# Mutations in a nanobody designed against a streptococcal ASCH protein

A binder at this site on the ASCH protein of the Streptococcus anginosus group faces three kinds of chemistry side by side: a nonpolar patch, a loop with exposed backbone groups, and a charged stretch rich in carboxylates. Covering nonpolar surface is generally favorable, whereas polar groups stripped of water need new partners. Every statement about binding here is inferred from predicted structures, with neither structures nor outcomes measured.

Target sequence: MNLIELSGKYPRAEVWAHPDEFPNLYDLTLRGVKQATSSWFEEYEKDKESLPKVGEVSIMLDRMENPSRALVMVTKEVLVRPFHQVTAEEAFLEGEGNRSLRDWQTIFGDYWRKTLPEEGLEF

Starting nanobody (VHH): QVQLQESGGGLVQPGGSLRLSCAASGSDVIFSRFGWYRQAPGKQRELVAAIFPQNIAVYADSVKGRFTISRDNAKNTVYLQMNSLKPEDTAVYYCTAAARDTYTFYWGQGTQVTVSS

This is the structural model for those sequences.
Amino acid sequence: MNLIELSGKYPRAEVWAHPDEFPNLYDLTLRGVKQATSSWFEEYEKDKESLPKVGEVSIMLDRMENPSRALVMVTKEVLVRPFHQVTAEEAFLEGEGNRSLRDWQTIFGDYWRKTLPEEGLEF
Amino acid sequence: QVQLQESGGGLVQPGGSLRLSCAASGSDVIFSRFGWYRQAPGKQRELVAAIFPQNIAVYADSVKGRFTISRDNAKNTVYLQMNSLKPEDTAVYYCTAAARDTYTFYWGQGTQVTVSS
Repeated sequence: MNLIELSGKYPRAEVWAHPDEFPNLYDLTLRGVKQATSSWFEEYEKDKESLPKVGEVSIMLDRMENPSRALVMVTKEVLVRPFHQVTAEEAFLEGEGNRSLRDWQTIFGDYWRKTLPEEGLEF
Repeated sequence: QVQLQESGGGLVQPGGSLRLSCAASGSDVIFSRFGWYRQAPGKQRELVAAIFPQNIAVYADSVKGRFTISRDNAKNTVYLQMNSLKPEDTAVYYCTAAARDTYTFYWGQGTQVTVSS
């Protein structure tokens, strides 16, 4: 099934991709290494978007420009918690870096310290 | 109630270009998706292009490289730039929009595109 047919099959599914500067995250997800993704909660409030709901289908593309592959994703769990309360198990499921909690905190902490002020938010 | 109004259709020679526009009115709803479908005589309606947040766009293989979908969120408007038009692009083109929060999928009334010598 090509991408246009897939998006038509799920006409209400959110279609999204990781930023193109992180090209490996799609393949980590395809291989089952990455089983979770994290976003900053206040961005949902700022953009007036609802959180994903358990059971919702979304379509994750391999990239933003000229996508060619997709994964159908089903939300199994939604957790909202402070940055420092993320557990080692959750960091492992995120599947990034060396999959440790410390590496997760470095990767996501550095990312959010840089990006949140650009949106008028605080880390 | 949301209303979608297409414009920009017409008659054009093979190799020509048209730009379709579709304005959404009647709601403050933020749409998570805009799309263009087309239906040629005797054929089933097919999704031609769709655009999502982050400006991600997908296209039917038959129009890749010739058609470009874009959106202007400030005007609640979606566009379809159609270049290098072929007789097989002749169809009624329908604008669509979807919003997750209202759980509805909206359709325009359609605009005719005819590509003929």

Numbering runs sequentially along each chain and follows no antibody scheme. In the starting model, binder residues L47, F52, I56 and V58 cover the target's nonpolar surface around I4, V15 and M64. The binder's R33, in CDR1, meets the target backbone at S7 and P11, while CDR3 spans target residues P11, R12, E14, S50 and E56. Each trial is compared with the parent sequence, meaning the best design up to that point.

Trial 1. R33K scores below the parent sequence. The CDR1 arginine hydrogen-bonds to the backbone of target S7 and P11 and rests against P11. Lysine keeps these contacts and adds bonds to the target's Y10 backbone and S7 side chain, so the contacts alone do not explain the decline. A flat guanidinium group may fit this loop better than a compact ammonium group.

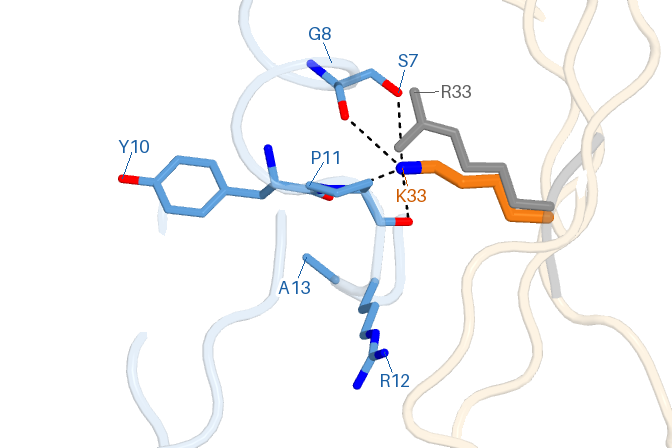
R33K beside target S7, Y10 and P11, with the old side chain in gray, the new one in orange and target residues in blue. Throughout, dashed lines are the polar contacts of just the one model drawn; the description keeps to bonds found in a majority of the models.

Trial 2. Y103M is expected to give a stronger binder and is carried forward. The CDR3 tyrosine lies against target R12, whereas methionine hydrogen-bonds to R12 through its own backbone. Since any residue could supply those atoms, the slimmer side chain probably helps indirectly, by letting the loop settle into a better position.

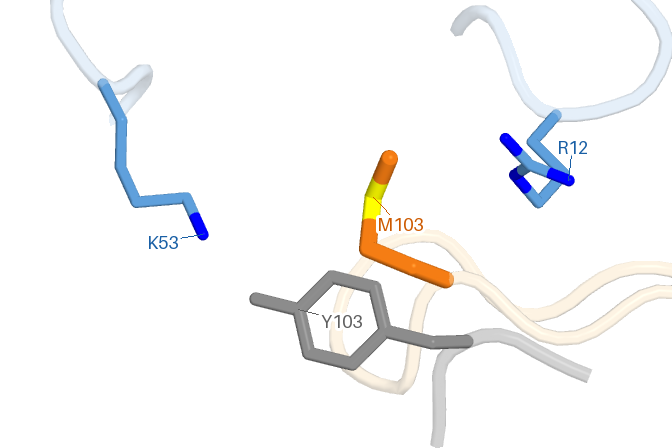
Y103M with target R12 and K53.

Trial 3. D101E leaves the design scoring below the parent sequence. Aspartate at this CDR3 position hydrogen-bonds to target S50. Glutamate keeps that bond, adds another to the S50 backbone and presses against the residue. The added contacts do not account for the result, although ordering a longer side chain may cost more than they return.

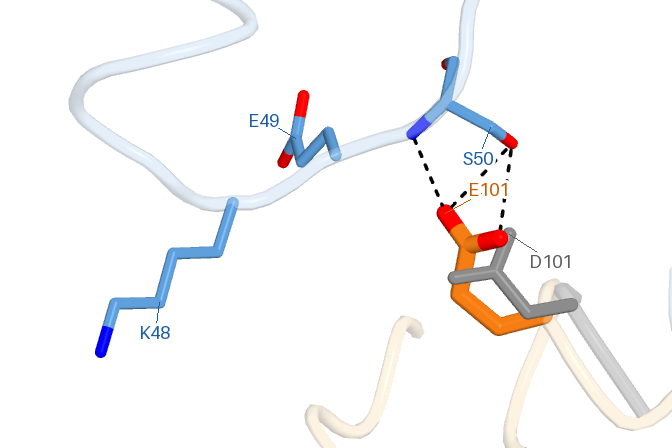
D101E near target K48, E49 and S50.

Trial 4. With R100S, a weaker binder is expected. The CDR3 arginine forms salt bridges with target E14 and E56 and hydrogen bonds with target S50, while serine finds no consistent partner. In this parent sequence, the long cationic side chain appears to be the loop's main link to the acidic surface.

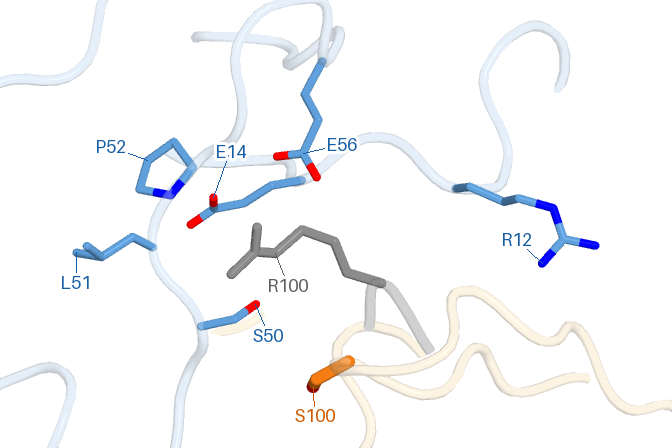
R100S with target residues including E14, S50 and E56.

Trial 5. R33L scores far below the parent sequence. The binder's arginine now hydrogen-bonds to the target backbone at S7, Y10, P11 and A13, and with leucine the complex cannot be modelled reliably. A hydrocarbon side chain donates no hydrogen bonds, so it would presumably leave those backbone groups covered but unsatisfied.

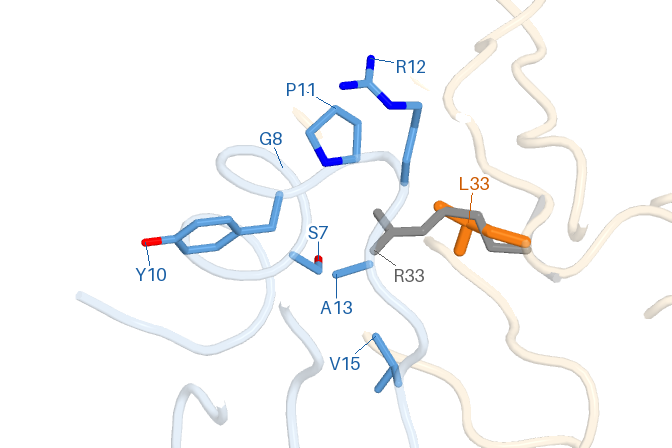
R33L laid onto the earlier design's pose, near target S7, Y10, P11 and A13.

Trial 6. The double mutant R100K/F105I is expected to be a weaker binder. Lysine keeps the salt bridge to target E14 and touches E49, but gives up arginine's links to E56 and S50. Further along CDR3, isoleucine retains phenylalanine's contact with target P11 and adds R12. The reduced polar network is a plausible cause, but neither mutation is tested alone.

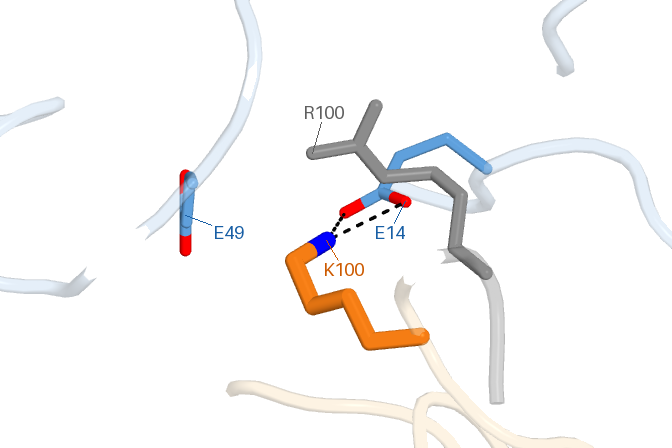
R100K near target E14 and E49, with the old binder laid onto the new pose.

Trial 7. F52Y is expected to produce a much weaker binder. The CDR2 phenylalanine sits against target V15, whereas the tyrosine variant has no dependable placement on the target. The only chemical difference is a hydroxyl group, which suggests that the ring tip lacks either the room or a hydrogen-bond partner for it.

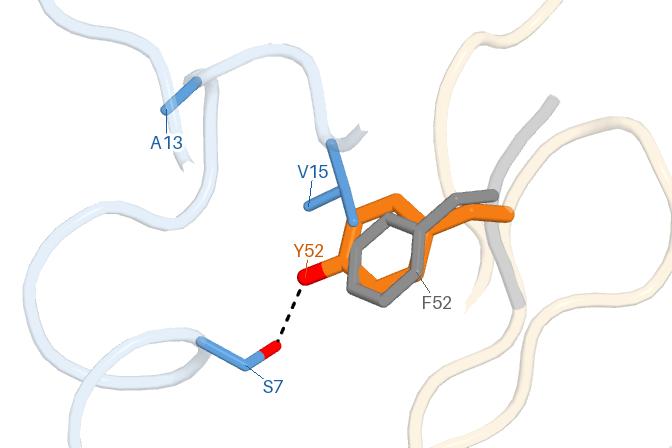
F52Y with target S7, A13 and V15.

Trial 8. R33I scores far below the parent sequence. Isoleucine cannot reproduce arginine's hydrogen bonds to the target backbone between S7 and A13, and the predicted binding mode becomes uncertain. Both aliphatic replacements fare worse than lysine did, consistent with a need for a positively charged hydrogen-bond donor here.

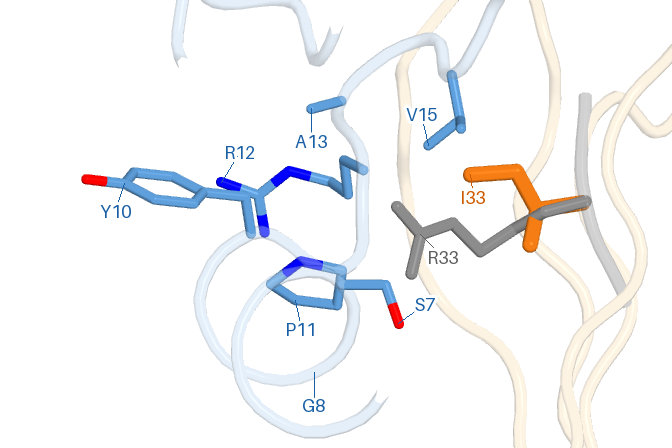
R33I laid onto the earlier design's pose, beside target S7, Y10, P11 and A13.

Trial 9. For V58S, the expectation is a far weaker binder. The CDR2 valine contacts L3 and I4 on a target helix, and the serine variant yields no trustworthy model of the complex. Serine is both smaller and more polar, and this trial alone cannot say which difference matters.

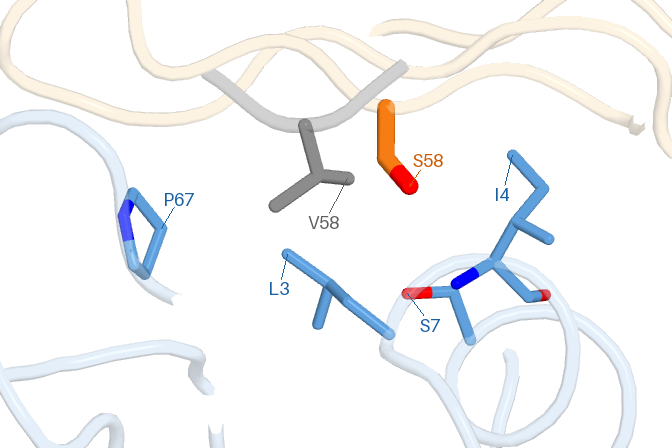
V58S with target L3, I4, S7 and P67.

Trial 10. A98L/M103K scores above the parent sequence, and both CDR3 mutations are kept. Leucine, like alanine, touches target R12 but offers more nonpolar surface. Lysine preserves the backbone hydrogen bond to R12 and adds a salt bridge with target E14. Meanwhile, binder R100 loses its own E14 bridge and its bond to the S50 backbone and comes against target E49, and binder I56 loses contact with target W16. Lysine thus seems to take over the pairing with E14, although the gain cannot be assigned to either mutation.

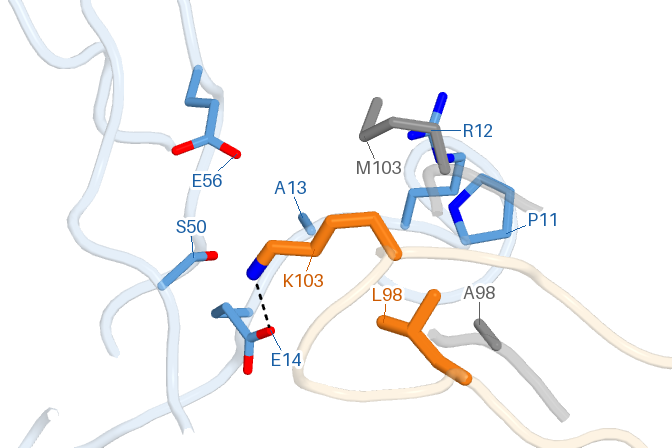
A98L/M103K with target residues including R12, E14 and S50.

Trial 11. P53R scores about level with the parent sequence and is not retained. The CDR2 proline only grazes target V15, while arginine forms salt bridges with target E14 and E49. These bring no net benefit, perhaps because the attraction is offset by the cost of desolvating the charges, or because binder R100 and K103 already engage the same glutamates.

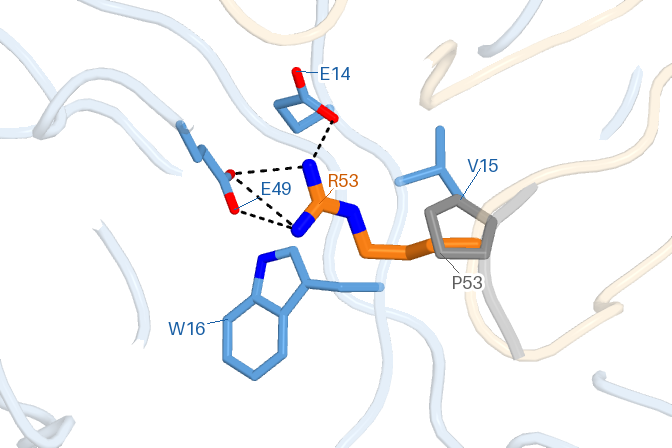
P53R near target E14, V15 and E49.

Trial 12. F52P is expected to be a far weaker binder than the parent sequence. Proline still touches target V15, and new contacts appear between binder R33 and target S7 and between binder L47 and target G8. None of this explains so large a drop. Loss of the broad aromatic surface, or proline's constraint on the CDR2 backbone, may be responsible.

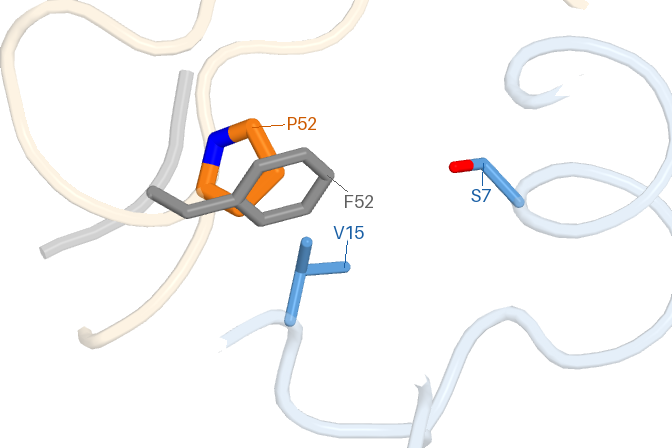
F52P with target S7 and V15.

Trial 13. V58A scores above the parent sequence and replaces it. Alanine keeps valine's contacts with target L3 and I4, while binder R33, L47 and F52 gain packing against target S7, G8 and L3, respectively. The smaller side chain appears to let the nanobody sit closer to the helix. Because serine is similar in size, its result in trial 9 probably reflects polarity.

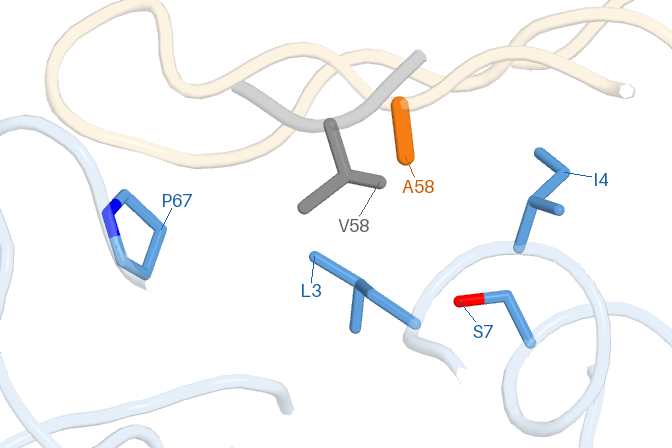
V58A with target L3, I4, S7 and P67.

Trial 14. D101N leaves predicted binding essentially unchanged, and aspartate stays. Both residues hydrogen-bond to target S50 through their own backbone, although the variant loses a bond between binder R100 and the backbone of target D47. The negative charge at binder position 101 seems dispensable in this context.

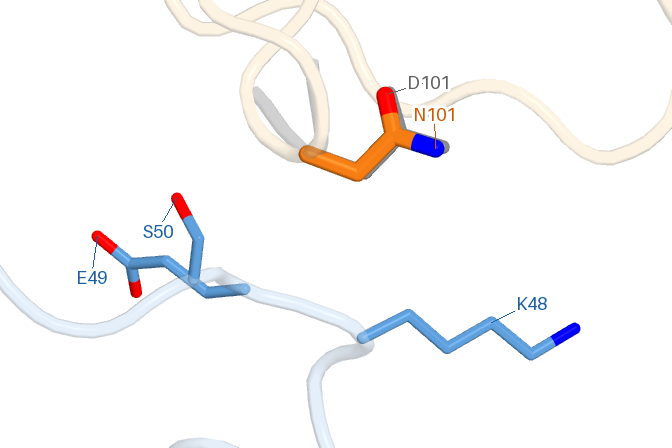
D101N near target K48, E49 and S50.

Trial 15. F52L/F105E scores below the parent sequence. Leucine maintains the contacts with target L3 and V15, but glutamate only brushes target P11 and R12, against which phenylalanine is well seated. Binder S32 also loses a hydrogen bond to target E14, and binder I56 parts from target L61. A carboxylate is a poor match for a proline ring, though the smaller side chain at position 52 may share the responsibility.

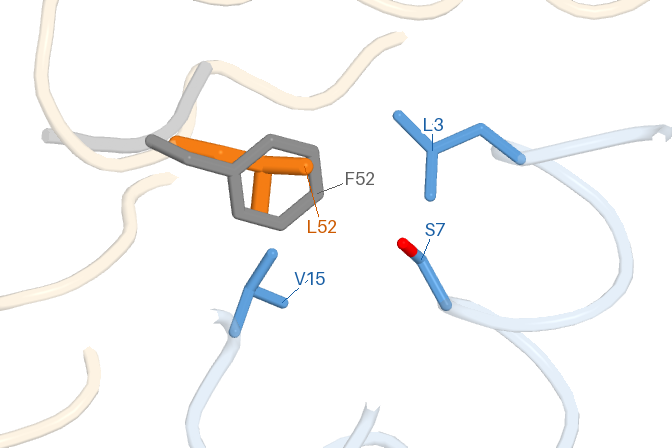
F52L with target L3, S7 and V15.

Trial 16. P53R/R100S is expected to be a stronger binder and becomes the parent sequence. R53 trades proline's marginal contact with target V15 for a salt bridge with E49. Where R100 lay against target D47 and E49 and bonded to the D47 backbone, serine stays against E49, bonds to the K48 backbone and uses its own backbone to bond with S50. Binder D28 gains a salt bridge with target K48, and binder I30 and F52 reach target D47 and S7, respectively. On earlier parent sequences, P53R alone was neutral and R100S alone unfavorable. Plausibly, once K103 and R53 supply the positive charge, a small residue at position 100 lets the two backbones pair.

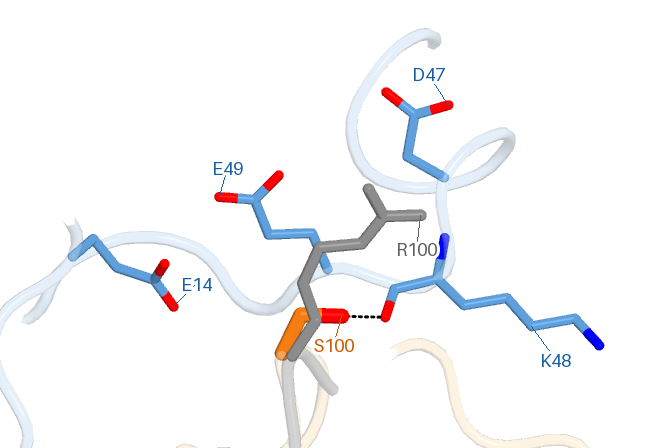
R100S with target E14, D47, K48 and E49.

Trial 17. I56L/D101E scores on a par with the parent sequence and is not adopted. In CDR2, leucine keeps isoleucine's contact with target M64 and exchanges L61 for L3 and P67. Glutamate preserves the backbone-mediated bonds to target K48 and S50 and adds packing against K48. Binder L47 regains target G8, but binder D28 loses its bridge to K48 and binder I30 its contact with D47. The gains and losses may simply cancel.

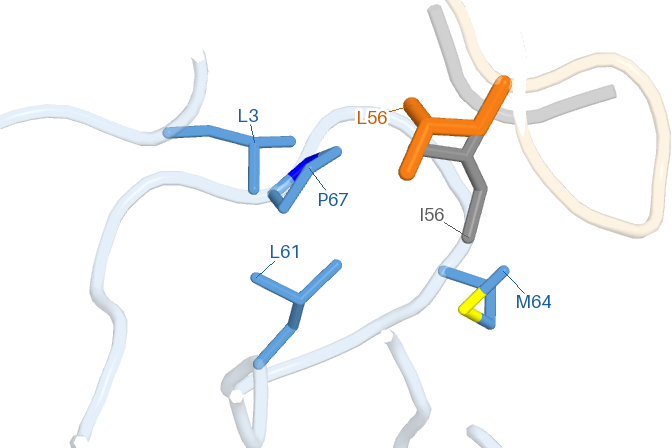
I56L with target L3, L61, M64 and P67.

The best design overall is the one from trial 16, which carries P53R/V58A/A98L/R100S/Y103K relative to the start. It scores far above the starting nanobody, and its interface is predicted with confidence.

Final sequence: QVQLQESGGGLVQPGGSLRLSCAASGSDVIFSRFGWYRQAPGKQRELVAAIFRQNIAAYADSVKGRFTISRDNAKNTVYLQMNSLKPEDTAVYYCTALASDTKTFYWGQGTQVTVSS

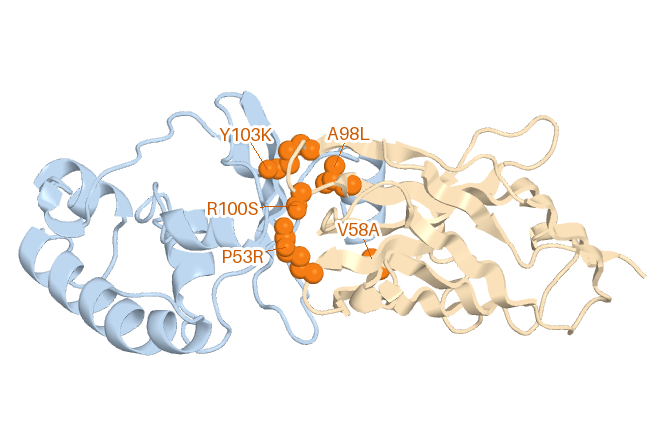
The final complex, with the target in pale blue, the binder in pale orange and the side chains that differ from the start as orange spheres.

Against this target, the predictions favor arginine at binder position 33, where it hydrogen-bonds to the backbone of target S7, Y10, P11 and A13. On the nonpolar patch they favor phenylalanine at 52, against target L3, S7 and V15, and a small nonpolar alanine at 58, against L3 and I4. Hydrophobic binder residues extend this packing, with L47 on target I4, I56 on L61 and M64, L98 on R12 and F105 on P11, although their individual contributions are not isolated.

On the acidic surface, the placement of positive charge appears to matter more than its amount. The favored arrangement has binder R53 paired with target E49 and binder K103 lying against E14 while hydrogen-bonding to S50. Binder S100 and D101 engage target K48 and S50 largely through backbone atoms, and position 101 tolerates asparagine in the context tested.

The predictions most strongly disfavor aliphatic residues at binder position 33, tyrosine or proline at 52, and serine at 58. They also count against lysine at 33, and against removing R100 before other cationic side chains face the target's glutamates.